Interviewer: The target is an actinomycete RNA polymerase sigma-70 factor: MASDRRSTGPAGDAAFEECYAAHFHSLTLQLNAYVGNLAEAQDMVQEAFCRALARWDSIAVYADPPAWVRRVAWNLATSGWRRRRTALNFLLRQREEHVAEPNPDRVALTRALATLPATQRRACVLFYIAQLTISEIAEQEGVAEGTVKSWLHRGRTTLAAQLAEARKEPENV

The starting binder is: MSRREYLREMAEALSAVTAAAVLIMETEDEELAERLFSFAEEAAEEFPEYGEQIERLIERLRRAR

In silico complex, binder last:
């Protein structure tokens, strides 16, 4: 016989739903800033919450369920899961047929972020959008704090160079 | 505006705010820095769901700069 699924209970269900409602959008937007595709970011976050639901009793004991979900979602974004996205890059090019946005600074800034190398882009999103400390990023990424500092430094330098290039008018000479 | 379109615009704005924050910390051009701060402040007003988060980021950046 299938056992009753009372391990979560009404209090556990309410806690999961509260965590989901509080964090789904924020985490999706973080992931989108990294992957550049809102639908994929939504799918990754949804999968992370599905995994959290399956293990909620354990996760609720760990004292930081949102951090657990964030780690899973970011692992999905950095894993081989994204290899299937390469076949869909043709679909993204069709958006370039539209009239450019009225605010070129937003477009230039968004494109520059998307061109950062993966580790630098990830560190910048975690630090500036998710507002994690260097220590928290290091723990999540499984690296030393010095490595995270190096990623952020390189990300700043690279982004500034790419945006200086994007803002250039054609050279006179 | 559909909910999907609103979420997409919000996501793009947060991506741009991320890049703006990086530039604010790197640039020596004070006029550019103030324009980037204004850009982030406008995004916070445009998307109130993240207004407090963006304003908190702005405060961190002003303090660090």
């Amino acid at each position: 016989m299938a056992s009753d699924r009372r391990s979560t209970g009404p209090a556990g269900d309410a806690a999961f739903e509260e965590c989901y409602a509080a964090h789904f959008h924020s985490l999706t937007l973080q992931l989108n800033a990294y992957v550049g595709n809102l639908a994929e970011a939504q799918d990754m976050v949804q999968e992370a919450f599905c995994r959290a639901l399956a293990r909620w009793d354990s996760i609720a004991v760990y004292a930081d369920p949102p951090a657990w979900v964030r780690r899973v979602a970011w692992n999905l974004a950095t894993s081989g899961w994204r290899r299937r996205r390469t076949a869909l890059n043709f679909l993204l090019r069709q958006r370039e047929e539209h009239v450019a946005e009225p605010n070129p600074d937003r477009v230039a800034l968004t494109r520059a972020l998307a061109t950062l190398p993966a580790t630098q882009r990830r560190a910048c999103v975690l630090f500036y959008i998710a507002q994690l400390t260097i220590s928290e990023i290091a723990e999540q990424e499984g690296v030393a704090e010095g490595t995270v500092k190096s990623w952020l430094h390189r990300g700043r330098t690279t982004l500034a160079a790419q945006l200086a290039e994007a803002r250039k008018e054609p050279e006179n000479v | 505006m559909s909910r999907r379109e609103y979420l997409r615009e919000m996501a793009e704005a947060l991506s741009a705010v991320t890049a703006a924050a990086v530039l604010i910390m790197e640039t020596e051009d004070e006029e550019l820095a103030e324009r980037l701060f204004s850009f982030a402040e406008e995004a916070a007003e445009e998307f109130p769901e993240y207004g407090e988060q963006i304003e908190r980021l702005i405060e961190r950046l002003r303090r660090a700069r």

Designer: Every structure and binding outcome here is predicted from modelled complexes, not measured.

Interviewer: How would you classify p.Ala19Val + p.Leu57Asn in the binder: enhancing, neutral or detrimental?

Designer: Detrimental to predicted affinity. Ala19, in the first helix, lies against target Leu109, and Leu57, in the third, against target Tyr128. The mutant has no reliable modelled pose. Crowding by valine or lost hydrophobic contact with asparagine could each be responsible.

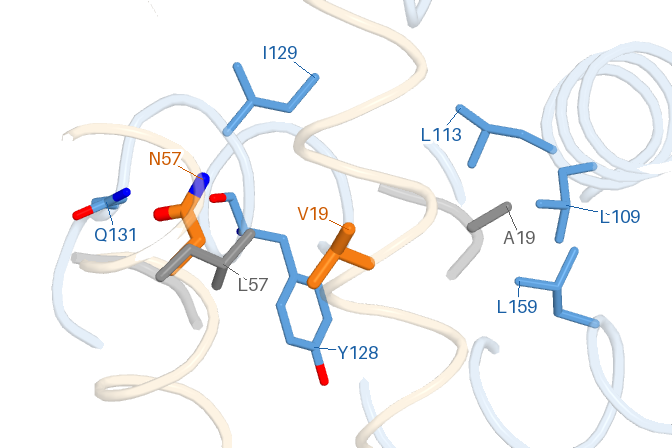
p.Ala19Val + p.Leu57Asn overlaid on the earlier pose near target Leu109 and Tyr128, with old side chains gray, new ones orange and target residues blue. These views use one predicted model apiece and draw its polar contacts as dashes; the description keeps to bonds found in a majority of the models.

Interviewer: Any binding benefit from p.Leu7Met?

Designer: No predicted benefit, no harm. Both side chains only graze target His25, Leu38 and Gln42 from the first helix, so the template stays.

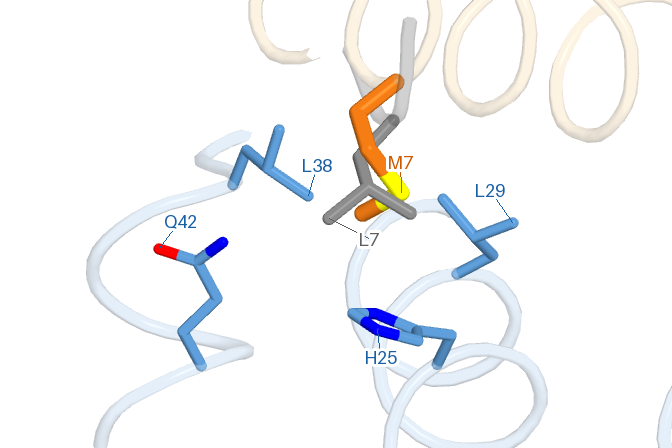
p.Leu7Met with target His25, Leu38 and Gln42.

Interviewer: Does p.Arg8Asp + p.Tyr50Arg compromise recognition?

Designer: Yes, predicted recognition suffers. Arg8 only brushes target Leu38, but Tyr50, in a loop, rests on target His25 and Leu29 and hydrogen-bonds to the His25 backbone. The mutant finds no dependable pose. Losing the ring may matter, though the charge reversal could too.

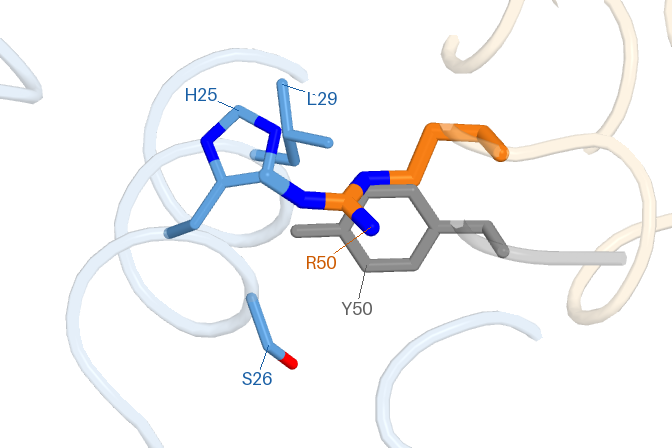
p.Tyr50Arg with target His25, Ser26 and Leu29.

Interviewer: How do you classify p.Leu36Arg + p.Arg56Lys?

Designer: Detrimental, by prediction. Leu36 in the second helix and Arg56 in the third only skim target Leu109 and Gln131, respectively, yet the mutant's placement becomes uncertain. Such faint contacts don't explain that.

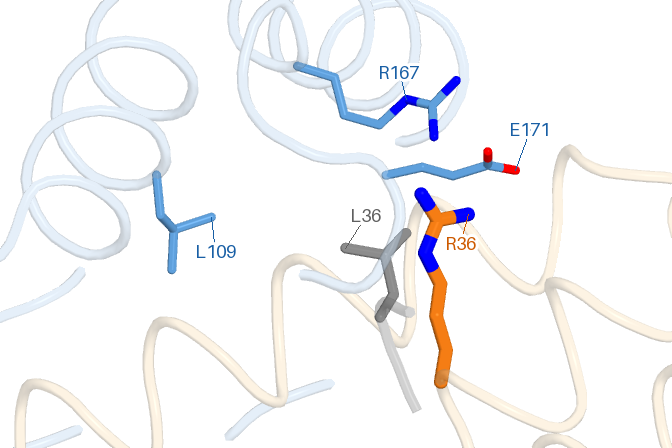
p.Leu36Arg with target Leu109, Arg167 and Glu171.

Interviewer: Is anything gained from p.Ala19Leu?

Designer: Nothing; it's a predicted liability. Alanine fits against target Leu109, whereas leucine leaves no convincing pose. Together with the valine mutant, this suggests too little room for a larger side chain.

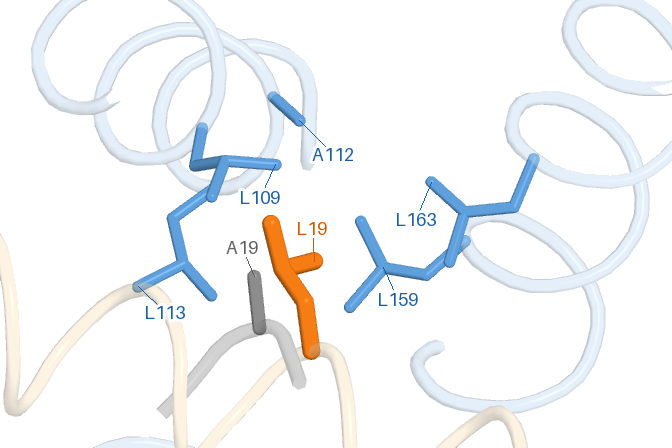
p.Ala19Leu with target Leu109, Leu113 and Leu159.

Interviewer: Does p.Val22Ile impair recognition?

Designer: No, predicted recognition improves greatly, and this becomes the template. Isoleucine keeps valine's first-helix contacts with target Cys124, Tyr128 and Leu159, while dropping Arg156. Its extra carbon probably fills that hydrophobic pocket better. Contacts also change along the helix: binder Ser15 gains a hydrogen bond to target Asn32, while binder Leu14 leaves target Leu29.

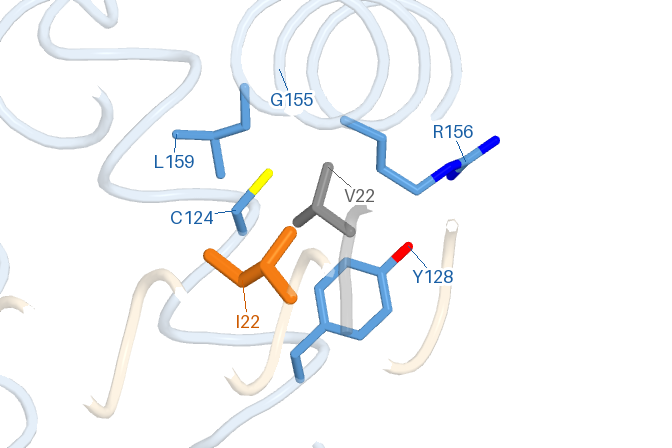
p.Val22Ile with target Cys124, Tyr128, Arg156 and Leu159.

Interviewer: What class does p.Phe39Leu fall into?

Designer: Enhancing, in the prediction, so it joins the template. From the second helix, leucine touches the same target residues as phenylalanine: Asp105, Arg106 and Leu109. The smaller side chain may sit more comfortably, but the contacts alone don't explain the gain.

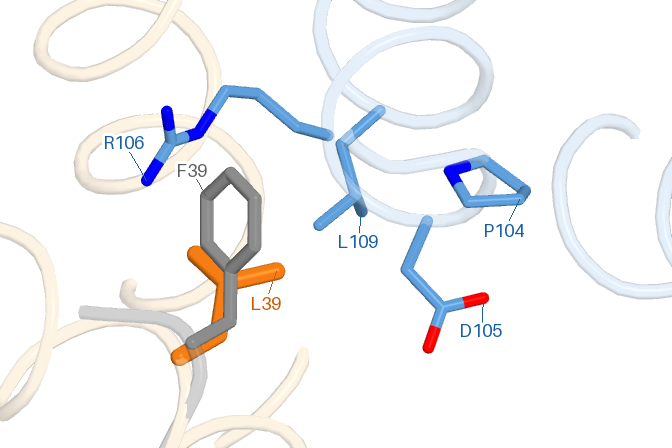
p.Phe39Leu with target Asp105, Arg106 and Leu109.

Interviewer: Any benefit from p.Leu23Gln + p.Ala43Gly?

Designer: None; it's a large predicted liability. Leu23, in the first helix, nestles against target Leu159, Ala160 and Leu163, and glutamine loses Leu159. Gly43 loses alanine's light touch on target Arg106. The binder shifts, and its Ala11 and Ser15 lose hydrogen bonds to target Asn32. A polar amide probably suits that greasy patch poorly, but glycine may also loosen the second helix.

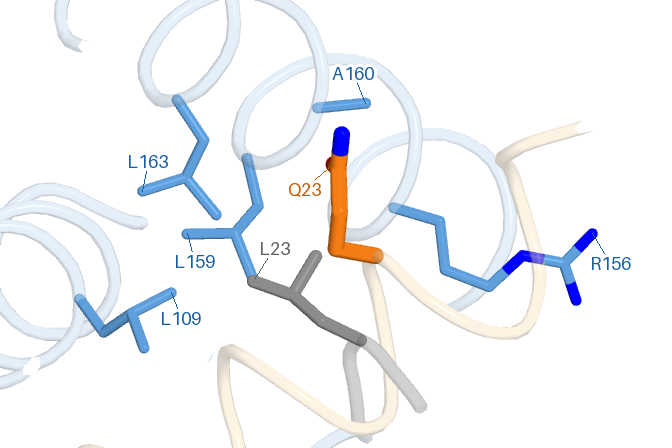
p.Leu23Gln with target Leu159, Ala160 and Leu163.

Interviewer: Is recognition compromised by p.Glu49Asp?

Designer: No, predicted recognition is essentially unaffected. Either acid hardly reaches target His25 from the loop, so the template keeps glutamate.

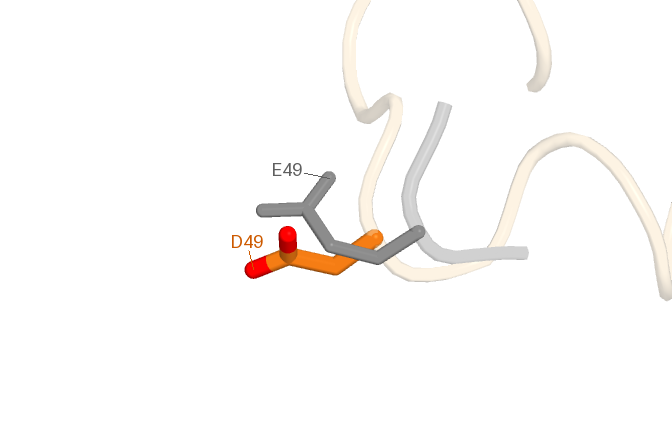
p.Glu49Asp, with no target residue close enough to draw.

Interviewer: Is p.Ala43Lys + p.Tyr50Lys enhancing, neutral or detrimental?

Designer: Strongly detrimental to predicted binding. In the template, Tyr50 lies against target His25 and Thr28, and Ala43 grazes target Arg106. The mutant has no trustworthy pose. Lys43 might repel that arginine, and Lys50 lacks the flat packing surface, but their effects can't be separated.

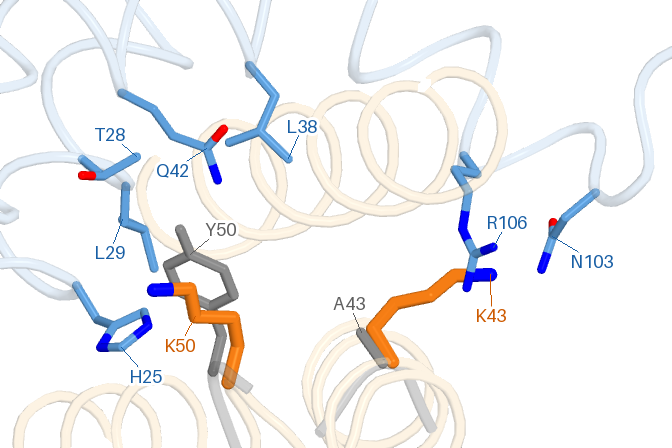
p.Ala43Lys + p.Tyr50Lys overlaid on the earlier pose near target His25, Thr28 and Arg106.

Interviewer: Does binding benefit from p.Leu7Phe + p.Ile22Thr?

Designer: No, it's a predicted liability. Phe7 turns a glancing contact into packing against target His25, Thr28, Leu29 and Leu38. Thr22 keeps target Cys124 and Leu159 but trades Tyr128 for Arg156, and the binder shifts. Smaller, polar threonine may serve the pocket poorly, or the new ring may displace the helix.

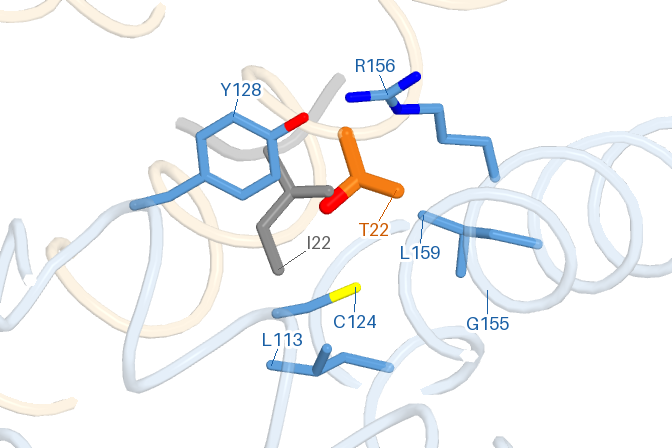
p.Ile22Thr with target Cys124, Tyr128, Arg156 and Leu159.

Interviewer: Does p.Leu57Phe compromise recognition?

Designer: Yes, it's predicted to. Both residues touch target Ile129, but binder Ala16 loses target Leu109 and binder Tyr50 loses target Thr28. The bulkier ring may disturb the fit elsewhere.

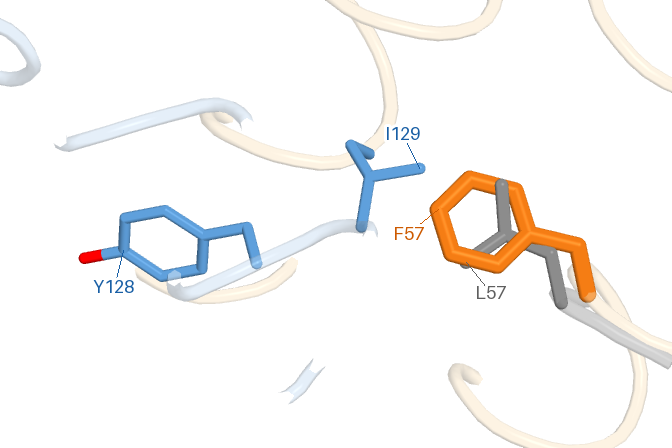
p.Leu57Phe with target Tyr128 and Ile129.

Interviewer: How would you classify p.Ala11Ser + p.Gln53Glu?

Designer: Enhancing for predicted affinity, and both enter the template. In the first helix, Ser11 keeps alanine's backbone hydrogen bond to target Asn32 and its packing on target Leu38. Its hydroxyl adds bonds to Asn32 and the Leu38 backbone. In the third helix, Glu53 stays against target His25 and Ser26 and gains a hydrogen bond to Ser26. Both plausibly help by pairing polar groups, though neither is tried alone.

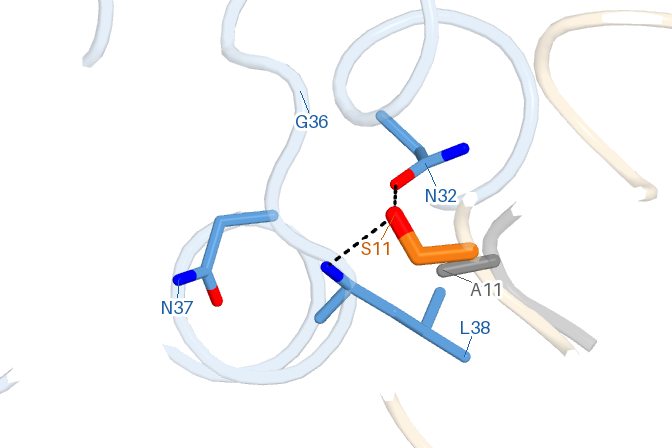
p.Ala11Ser with target Asn32, Gly36 and Leu38.

Interviewer: Any advantage from p.Ser11Asn + p.Ile22Tyr?

Designer: None; predicted binding is much worse. Asn11 still bonds to target Asn32 but switches its backbone partner from Leu38 to Gly36. Tyr22 keeps isoleucine's contacts and reaches target Leu152, Gly155 and Arg156, adding hydrogen bonds. Meanwhile, binder Glu53 loses its bond to target Ser26, and binder Tyr50 loses target Leu38. Either larger residue may strain the overall fit despite the added contacts.

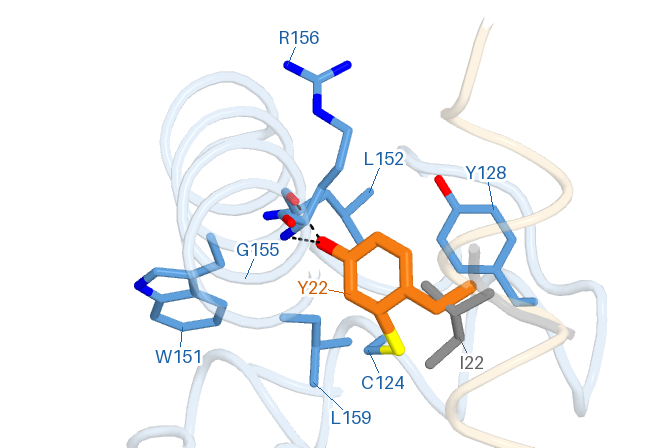
p.Ile22Tyr with target Cys124, Tyr128, Leu152, Arg156 and Leu159.

Interviewer: Does p.Glu49Phe harm recognition?

Designer: No, predicted recognition is about the same. The ring settles against target His25, which glutamate only brushes, but that brings no clear gain. The template stays.

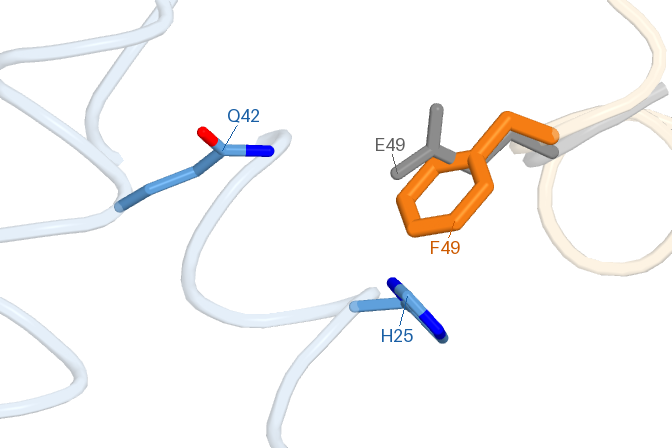
p.Glu49Phe with target His25 and Gln42.

Interviewer: Where would you class p.Leu14Ala?

Designer: Neutral, by prediction, so it isn't kept. Alanine gives up leucine's packing on target Leu38 and only skims target Leu29 and Asn32. Binder Tyr50 and Glu53 gain contact with Leu29, perhaps compensating.

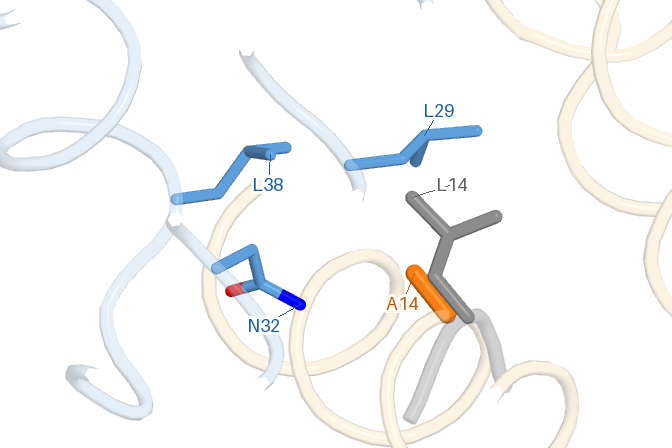
p.Leu14Ala with target Leu29, Asn32 and Leu38.

Interviewer: Which design is best overall?

Designer: The one carrying p.Ala11Ser + p.Val22Ile + p.Phe39Leu + p.Gln53Glu, predicted to bind far better than the start: MSRREYLREMSEALSAVTAAAILIMETEDEELAERLFSLAEEAAEEFPEYGEEIERLIERLRRAR

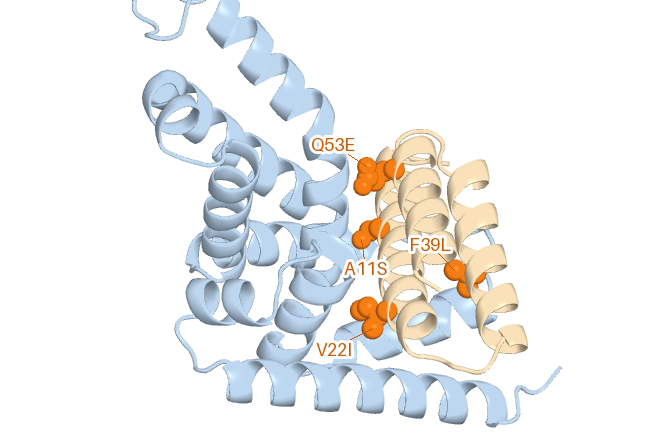
The final complex, with the target pale blue, the binder pale orange and side chains that differ from the start as orange spheres.

Interviewer: What does this target want from a binder?

Designer: The predictions favor a closely fitted hydrophobic face on the binder's first helix: small Ala19 against target Leu109, Ile22 among target Cys124, Tyr128 and Leu159, and Leu23 against target Ala160 and Leu163. They prefer leucine to phenylalanine at binder positions 39 and 57.

Around that core, the favored model has polar partners: binder Ser11 and Ser15 for target Asn32, and binder Glu53 for target Ser26. Binder Glu26 and Glu46 form salt bridges with target Arg156 and Arg106, respectively, though neither is varied. Binder Tyr50 seems worth keeping against target His25, although it is only replaced in double mutants.

Binder positions 7, 14 and 49 tolerate the single changes tried. The predictions argue against bulk at 19 and, less certainly, against threonine or tyrosine at 22, glutamine at 23 and positive charge at 50. Fit appears to matter more than added contact.